User: What is the target, and where does the binder sit?

Model: It is a Bacillales protein containing a CarD-like/TRCF RNA polymerase-interacting domain. The site spans strands, loops and neighboring helices, mixing hydrophobic side chains with lysines. All structures here are computed models, and the binding outcomes are predictions drawn from them, not measurements.

User: The target sequence is: MFLVGDKVFYPIHGAGVIEAMEEKEFLGEKHLYYVLNMSLKELNIMVPVEKMSALGIRKVVEADILENVLAAMLEGQRDTALNAAQRYKLHTEKMKSGDIYEQSEVIRDLVGMSKEKVLGTSDKVMLDNAQQLLISEIELVKDVDTQQATEMLKQAVCPAEMSEIVP

The starting 82-residue minibinder is: SRERRFLRLARKLWREMFPWGDEYEKEFFPSIDKYLKLIREAKKAGDKEKLRKIKKEMKEYVKLYFGNSPEFKELEKEIEKL

Structure prediction before any mutation:
Amino acid sequence: MFLVGDKVFYPIHGAGVIEAMEEKEFLGEKHLYYVLNMSLKELNIMVPVEKMSALGIRKVVEADILENVLAAMLEGQRDTALNAAQRYKLHTEKMKSGDIYEQSEVIRDLVGMSKEKVLGTSDKVMLDNAQQLLISEIELVKDVDTQQATEMLKQAVCPAEMSEIVP
Amino acid sequence: SRERRFLRLARKLWREMFPWGDEYEKEFFPSIDKYLKLIREAKKAGDKEKLRKIKKEMKEYVKLYFGNSPEFKELEKEIEKL
């Protein structure tokens, strides 16, 4: 399913590259591990081969999928009826899924809320995390730096009338 | 105790690093308990070489999850004190 060199998305660590496979023995048991180099926080971690799917790890999306997600970022309904605890639970479940469309829904909900009121601490942290995770995938899919990826997301969540501001 | 302090630190840093990592937690902490048991047994036996080997393996096991992070460096230091 996964090969060394594959670009992957790990829901809690962002996008990265499978750098190697290594056999390691712990508590008398040998297991195969993928060595992942996650660009967010420049983190190297090891994941048991058999746990990749259970952790929601997937290959990064194709560029056309990413472009569609960004183009449609604010389209659709926000989930406005939830209290803070219900919202945190729902957003956590969406982020854990590893589904880029569910991740975009979290960003849409929280960006929309931020335009109406100051976000509480939990919502601020969730939004920042969701944005940083998506930015890391944009970087790897589009082969751009963090500043460029950040700008692409910024345009997606703050459309067209802001794009007329000359640098 | 040093074990209790280590476990409190590990759970604190775990929540900071793995906010959505429930499935990993179900494997990580039971394995940590096994390492702590092995350390207690090596100390009771007075087997200093076995103790050193267990601590080394435990550090590598913790590194699987925390990587080369500052959180790992904190946990690595606490393992030495066990």
């Amino acid at each position: 399913m996964f090969l060394v060199g594959d670009k992957v998305f790990y829901p809690i660590h962002g996008a990265g590259v499978i750098e190697a496979m290594e056999e390691k023995e712990f508590l008398g048991e040998k297991h195969l591990y993928y060595v992942l180099n996650m660009s967010l926080k420049e983190l190297n971690i090891m994941v048991p081969v058999e746990k990749m799917s259970a952790l929601g790890i997937r290959k990064v999306v194709e560029a056309d999928i990413l472009e569609n997600v960004l183009a449609a970022m604010l389209e659709g309904q926000r989930d406005t009826a939830l209290n803070a605890a219900q919202r945190y639970k729902l957003h956590t479940e969406k982020m854990k899924s590893g589904d880029i469309y569910e991740q975009s829904e979290v960003i849409r909900d929280l960006v929309g809320m931020s335009k109406e009121k100051v976000l509480g601490t939990s919502d601020k942290v969730m939004l920042d995390n969701a944005q940083q995770l998506l930015i890391s995938e944009i970087e790897l899919v589009k082969d751009v730096d963090t500043q460029q990826a950040t700008e692409m997301l910024k345009q997606a969540v703050c459309p067209a009338e802001m794009s007329e501001i000359v640098p | 105790s040093r074990e209790r302090r280590f476990l409190r630190l590990a759970r604190k840093l775990w929540r900071e690093m793995f906010p959505w990592g429930d499935e990993y937690e179900k494997e990580f902490f039971p394995s940590i308990d096994k390492y702590l048991k092995l350390i207690r047994e090596a100390k009771k036996a007075g087997d200093k070489e076995k103790l050193r080997k267990i601590k080394k393996e435990m550090k590598e096991y913790v590194k699987l999850y925390f990587g080369n992070s500052p959180e790992f460096k904190e946990l690595e230091k606490e393992i030495e004190k066990l």

Binder Tyr24, in helix 2, hydrogen-bonds to target Tyr10 and rests against Leu55. Binder Glu57, in helix 3, contacts target Phe26 and hydrogen-bonds to the Leu27 backbone. Does Y24K+E57R compromise recognition?

Model: Yes, predicted recognition suffers severely, and no reliable binding arrangement emerges. Replacing an aromatic ring and a hydrogen-bond acceptor with positive charges may remove two anchors. The starting design remains the running best.

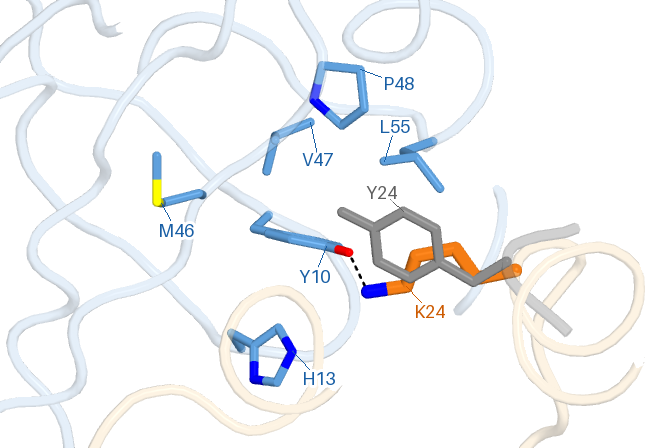
Y24K near target Tyr10 and Leu55, with the old side chain gray, the new one orange and target residues blue. Throughout, dashed lines are the polar contacts of just the one model drawn; the text counts only contacts that most of the models share.

User: In binder helix 2, Glu23 grazes target Leu55, Glu27 forms a salt bridge with target Lys51, and Lys34 lies against target Leu27. Is E23L+E27R+K34V a downgrade from the running best?

Model: Yes, a predicted downgrade. Binder Leu23 and Val34 pack against target Leu55 and Leu27 respectively, but Arg27 puts positive charge beside target Lys51, probably turning attraction into repulsion. Binder Leu64 also loses its backbone hydrogen bond to target Met46.

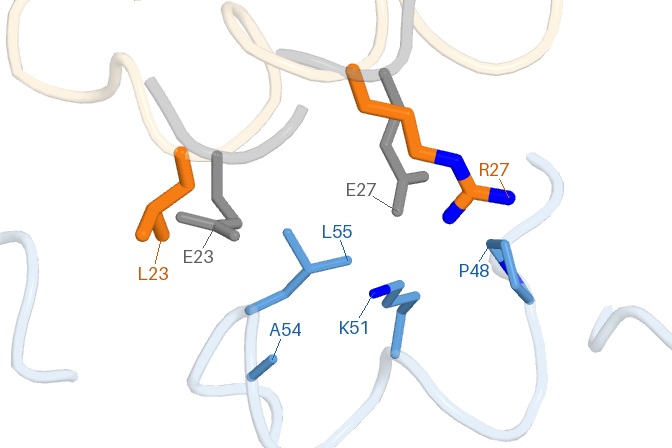
E23L+E27R near target Pro48, Lys51, Ala54 and Leu55.

User: Binder Lys26 and Ser31 sit in helix 2; the first has no lasting contact, and the second brushes target Leu27. Binder Tyr65, in helix 3, just reaches target Ile45. Is K26R+S31A+Y65V expected to increase affinity?

Model: Yes, an increase is expected, making this mutant the running best. The new side chains add no contacts, though binder Asp22 now engages target Tyr10 and Ile12, and binder Trp20 reaches target Asn129. Alanine's preference for helices may help, but no single mutation can take credit.

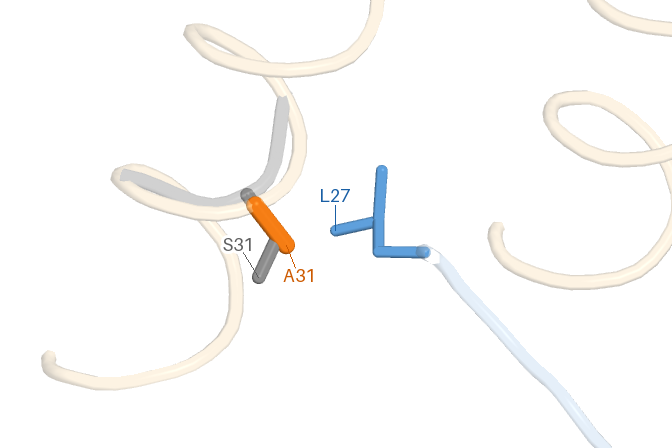
S31A beside target Leu27.

User: Binder Asp22, in helix 2, hydrogen-bonds to target Tyr10 and touches Ile12, while binder Glu57 still holds target Phe26 and Leu27. Binder Leu64, in helix 3, nestles among target Phe26, Tyr33 and Met46. Is D22A+E57I+L64I a gain-of-affinity change?

Model: No, it sharply reduces predicted affinity. Binder Ala22 has no lasting contact, while Ile57 and Ile64 keep their packing but lose the hydrogen bonds to the target backbone. Hydrophobic contact apparently cannot replace these polar links.

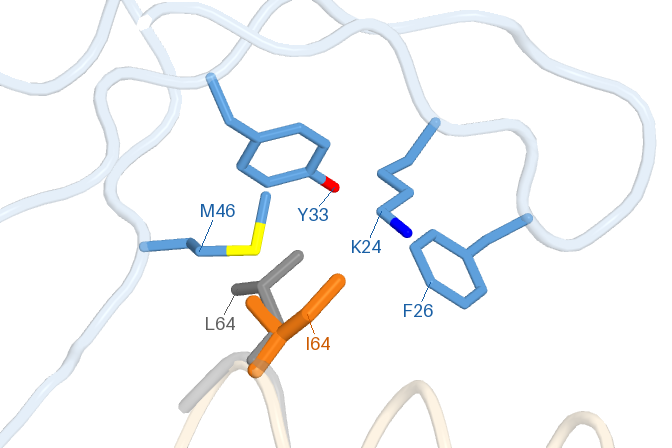
L64I among target Lys24, Phe26, Tyr33 and Met46.

User: Binder Gly21, in the loop after helix 1, skims target Ile12, and binder Asp22 and Glu57 make the hydrogen bonds just described. Verdict on G21M+D22V+E57T?

Model: Strongly detrimental in the prediction, with no dependable placement on the target. Valine's side chain cannot hydrogen-bond, threonine has less reach than glutamate, and replacing glycine may strain the loop; any could contribute.

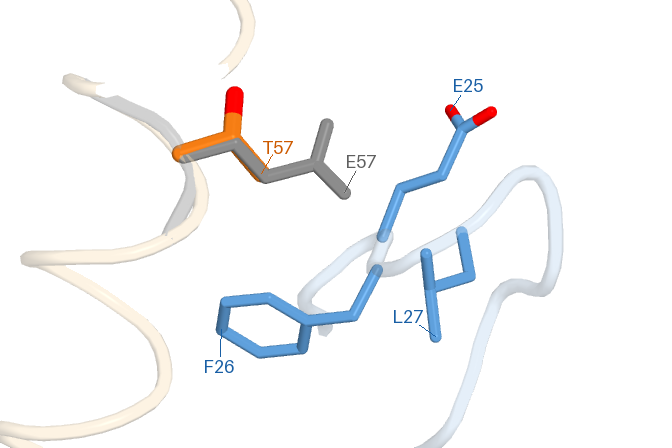
E57T laid onto the earlier pose, near target Glu25, Phe26 and Leu27.

User: Binder Gly21 and Ala31 lightly touch target Ile12 and Leu27 respectively, and binder Tyr61, in helix 3, leans on target Phe26. Does G21L+A31L+Y61S compromise recognition?

Model: Yes, modelled recognition is badly compromised, leaving no convincing complex. The leucines may crowd places suited to small residues, while serine gives up an aromatic packing surface.

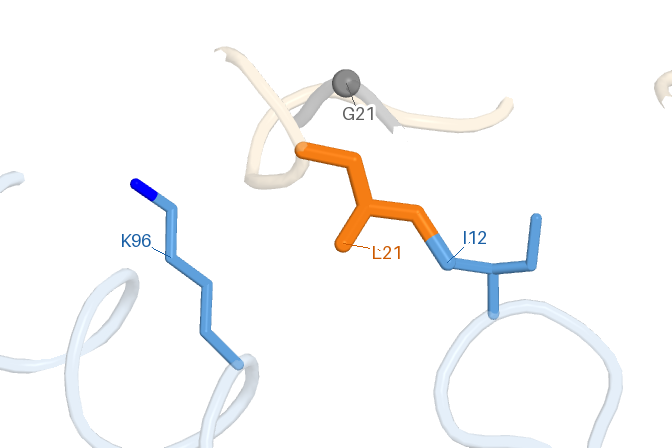
G21L near target Ile12 and Lys96.

User: In the binder's first loop, Phe18 contacts target Ile12 and His13, and Trp20 spreads over a target patch including Ile12, Thr92, Met95 and Lys96. Binder Phe72, in helix 4, has no regular target partner. Should F18L+W20E+F72Y count as a downgrade?

Model: Yes, a large predicted downgrade. Binder Leu18 and Glu20 only graze target Ile12 and Lys96 respectively, and binder Tyr72 stays uninvolved. Losing two aromatic rings probably loosens the loop, since neighboring binder Met17 and Asp22 also shed contacts.

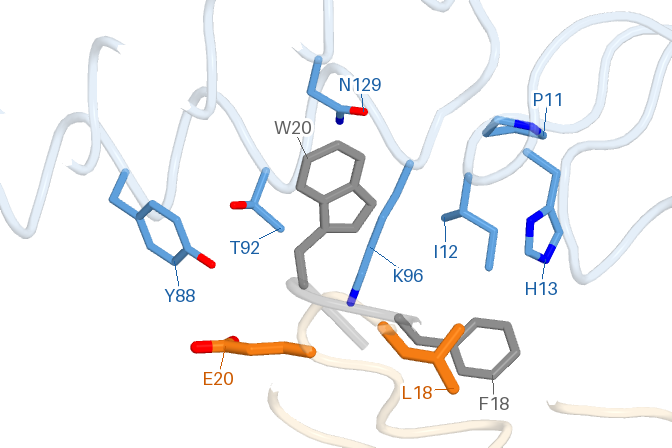
F18L+W20E near target Ile12, His13, Thr92 and Lys96.

User: Binder Met17, in helix 1, touches target His13 and Leu43, next to the Phe18 and Trp20 contacts just described. Is M17I+F18H+W20E expected to raise affinity?

Model: No; a decrease is expected. The binder shifts: its Ile17 meets target Ile12, its His18 makes only glancing contacts, and its Glu20 disengages. A new salt bridge from binder Glu23 to target Lys51 seems too little to offset the lost packing and hydrogen bonds.

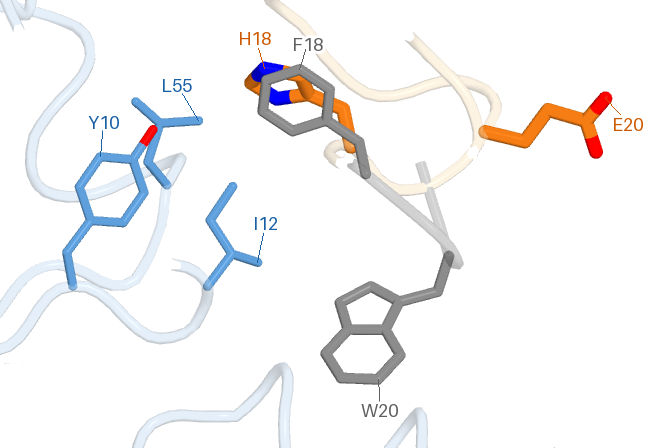
F18H+W20E near target Tyr10, Ile12 and Leu55, with the old binder laid onto the new pose.

User: Binder Phe18 rests on target Ile12 and His13, and binder Leu64 on target Phe26, Tyr33 and Met46. Binder Lys44, in helix 2, has no persistent contact. Does F18H+K44E+L64V gain affinity?

Model: Yes, predicted affinity improves, and this becomes the running best. Binder His18 keeps target Ile12, which binder Pro19 now touches too. Binder Val64 preserves both the packing and the backbone hydrogen bond, and Glu44 remains free. The loop may settle better, but the contacts do not clearly explain the gain.

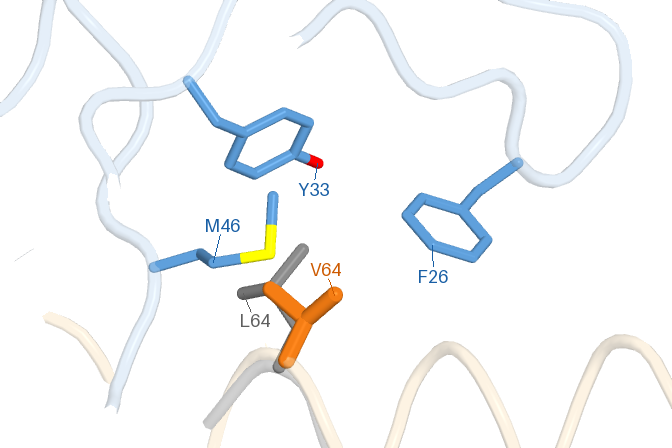
L64V against target Phe26, Tyr33 and Met46.

User: Binder Glu27 packs against target Lys51 and pairs with its charge. Binder Ser69, in the loop after helix 3, brushes target Leu43. Verdict on E27N+S69E?

Model: Highly detrimental to computed binding. Binder Glu69 gains packing with target Leu43, but Asn27 hardly reaches target Lys51, and binder Asp22 releases target Tyr10. The missing salt bridge is a likely cause, consistent with the earlier mutant containing E27R.

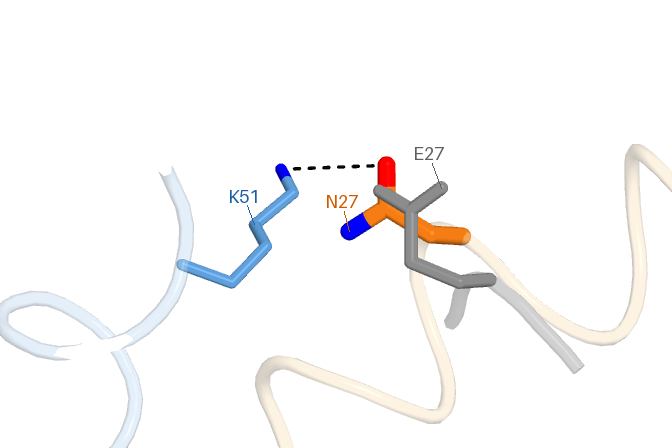
E27N beside target Lys51.

User: Binder Phe66, in helix 3, skims target Leu43 and Ile45. Binder Asn68, in the following loop, hydrogen-bonds to the target Asn44 backbone through both its side chain and its backbone. Does F66E+N68S compromise recognition?

Model: Yes, predicted recognition falls steeply. Binder Glu66 has no stable contact, and Ser68 scarcely meets target Asn44. Serine may be too short to reproduce the amide's bonding, and glutamate may suit the hydrophobic surroundings poorly.

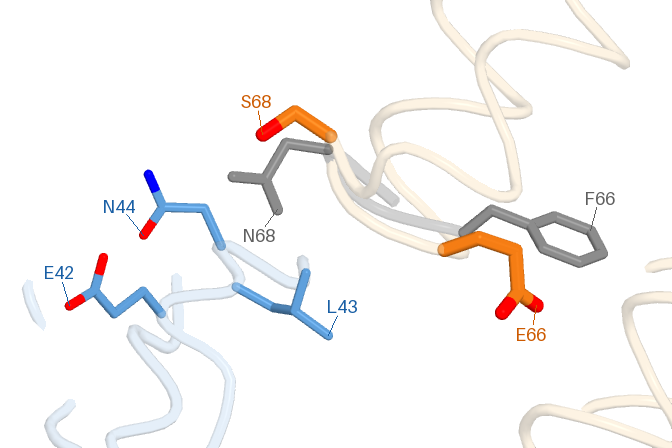
F66E+N68S near target Glu42, Leu43 and Asn44.

User: Neither binder Trp14, in helix 1, nor Pro30, in helix 2, consistently touches the target. Is W14F+P30E a downgrade?

Model: No, a predicted upgrade, and the new running best. Neither new residue engages the target, but the binder shifts. Its Met17 gains a backbone hydrogen bond to target His13 and packing with Ile45, and its His18 hydrogen-bonds to target Tyr10. Binder His18 and Trp20 both leave target Ile12. The effect seems indirect, perhaps from relieving a proline-distorted helix or repacking the binder.

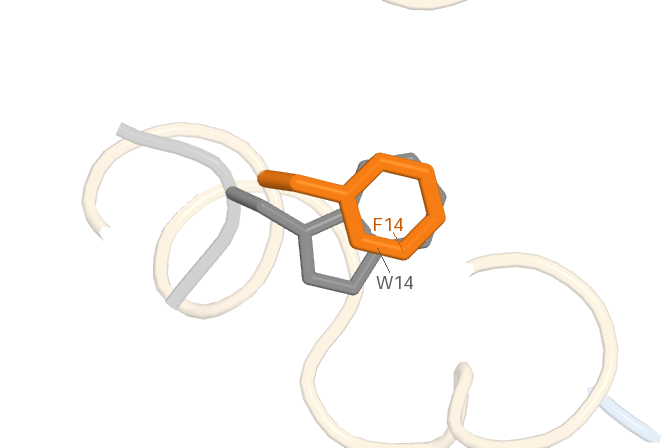
W14F, with the old binder laid onto the new pose and no target residue close enough to draw.

User: Binder His18 now bonds to target Tyr10 and touches Leu55, binder Pro19 lies against target Ile12 and Lys96, and binder Val65 grazes target Ile45. Should H18F+P19R+V65Y increase affinity?

Model: No; a large decrease is expected. Binder Phe18 only brushes target Tyr10, Arg19 retains just target Lys96, and Tyr65 adds nothing. Phenylalanine served in the earlier pose, but this one may depend on histidine's hydrogen bond and proline's rigidity.

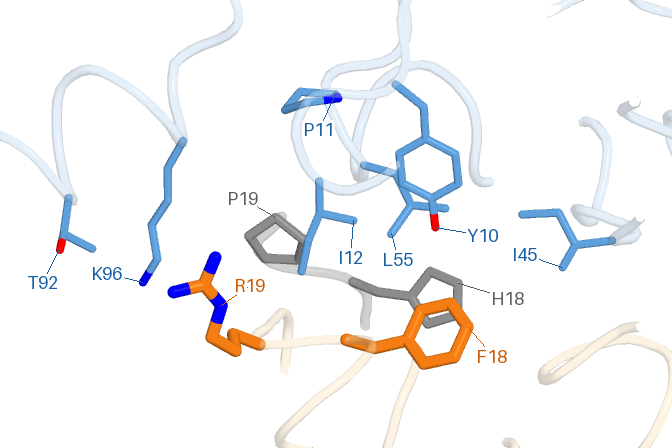
H18F+P19R near target Tyr10, Ile12, Leu55 and Lys96.

User: Binder Met17 holds target His13 and Ile45, binder His18 bonds to target Tyr10, and binder Glu60, in helix 3, just reaches target Phe26. Is M17L+H18W+E60L a gain-of-affinity mutant?

Model: No, modelled affinity drops greatly. Binder Trp18 packs against target Tyr10, Ile45, Val47 and Leu55 but lacks the hydrogen bond. Binder Leu17 loses target Ile45, and Leu60 stays marginal. The bulkier ring may unsettle the binder's loop, where Pro19 and Trp20 change contacts.

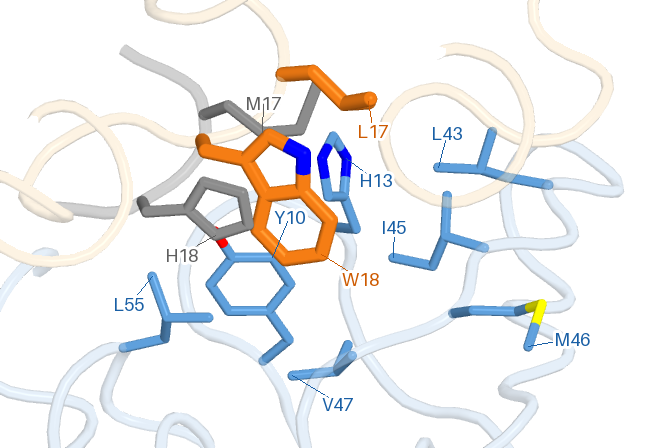
M17L+H18W near target Tyr10, His13, Ile45, Val47 and Leu55.

User: Binder Val64 sits among target Phe26, Tyr33 and Met46, while binder Asn68 now hydrogen-bonds to the backbones of target Glu42 and Asn44. Verdict on V64L+N68H?

Model: Very detrimental, by prediction. Binder Leu64 keeps those contacts and adds target Lys24, whereas His68 loses its hold altogether. Since leucine worked in earlier designs, the lost asparagine bonds are the likelier cause.

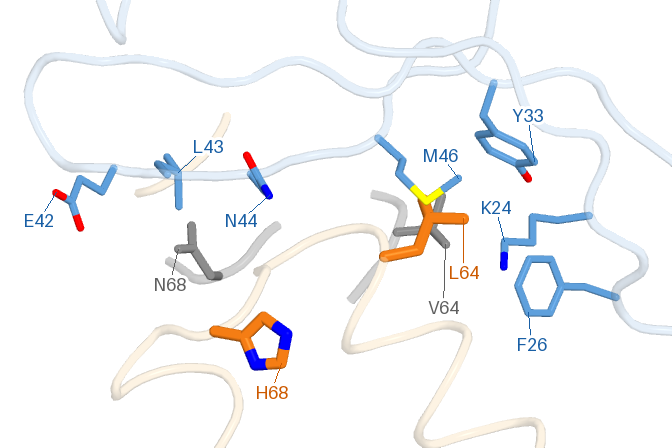
V64L+N68H near target Phe26, Tyr33, Glu42, Asn44 and Met46.

User: Which design is best overall?

Model: The one carrying K26R+S31A+Y65V, F18H+K44E+L64V and W14F+P30E. It is predicted to bind far better than the start, with a confidently modelled interface.

Its sequence is: SRERRFLRLARKLFREMHPWGDEYEREFFEAIDKYLKLIREAKEAGDKEKLRKIKKEMKEYVKVVFGNSPEFKELEKEIEKL

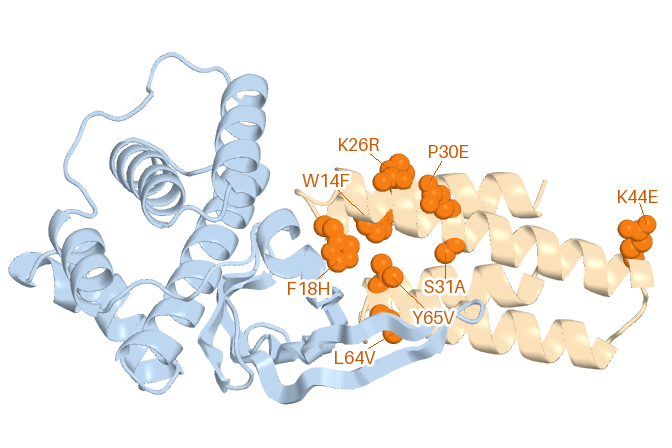
The final complex, with the target pale blue, the binder pale orange and side chains differing from the start as orange spheres.

User: What does this target want from a binder?

Model: The predictions favor hydrophobic packing secured by well-placed polar groups, though grouped mutations leave individual roles inferred. Around the binder's first loop, they favor Met17 against target His13 and Ile45, a hydrogen-bonding His18 facing target Tyr10, then rigid Pro19 and aromatic Trp20. Binder helix 2 contributes aromatic Tyr24 against target Leu55 and acidic Glu27 opposite target Lys51.

Further along, they favor binder Glu57 bonding to the target Leu27 backbone, aromatic Tyr61 against target Phe26, a compact hydrophobic Val64 that preserves the backbone bond to target Met46, and the Asn68 amide along target Glu42 and Asn44.

They disfavor mutants that remove the charge at binder position 27, put glutamate at 20, enlarge Gly21, or trade the polar groups at 22, 57 and 68 for other shapes. Extra packing alone does not ensure better predicted binding, while changes outside the interface can help, possibly by improving how the binder sits.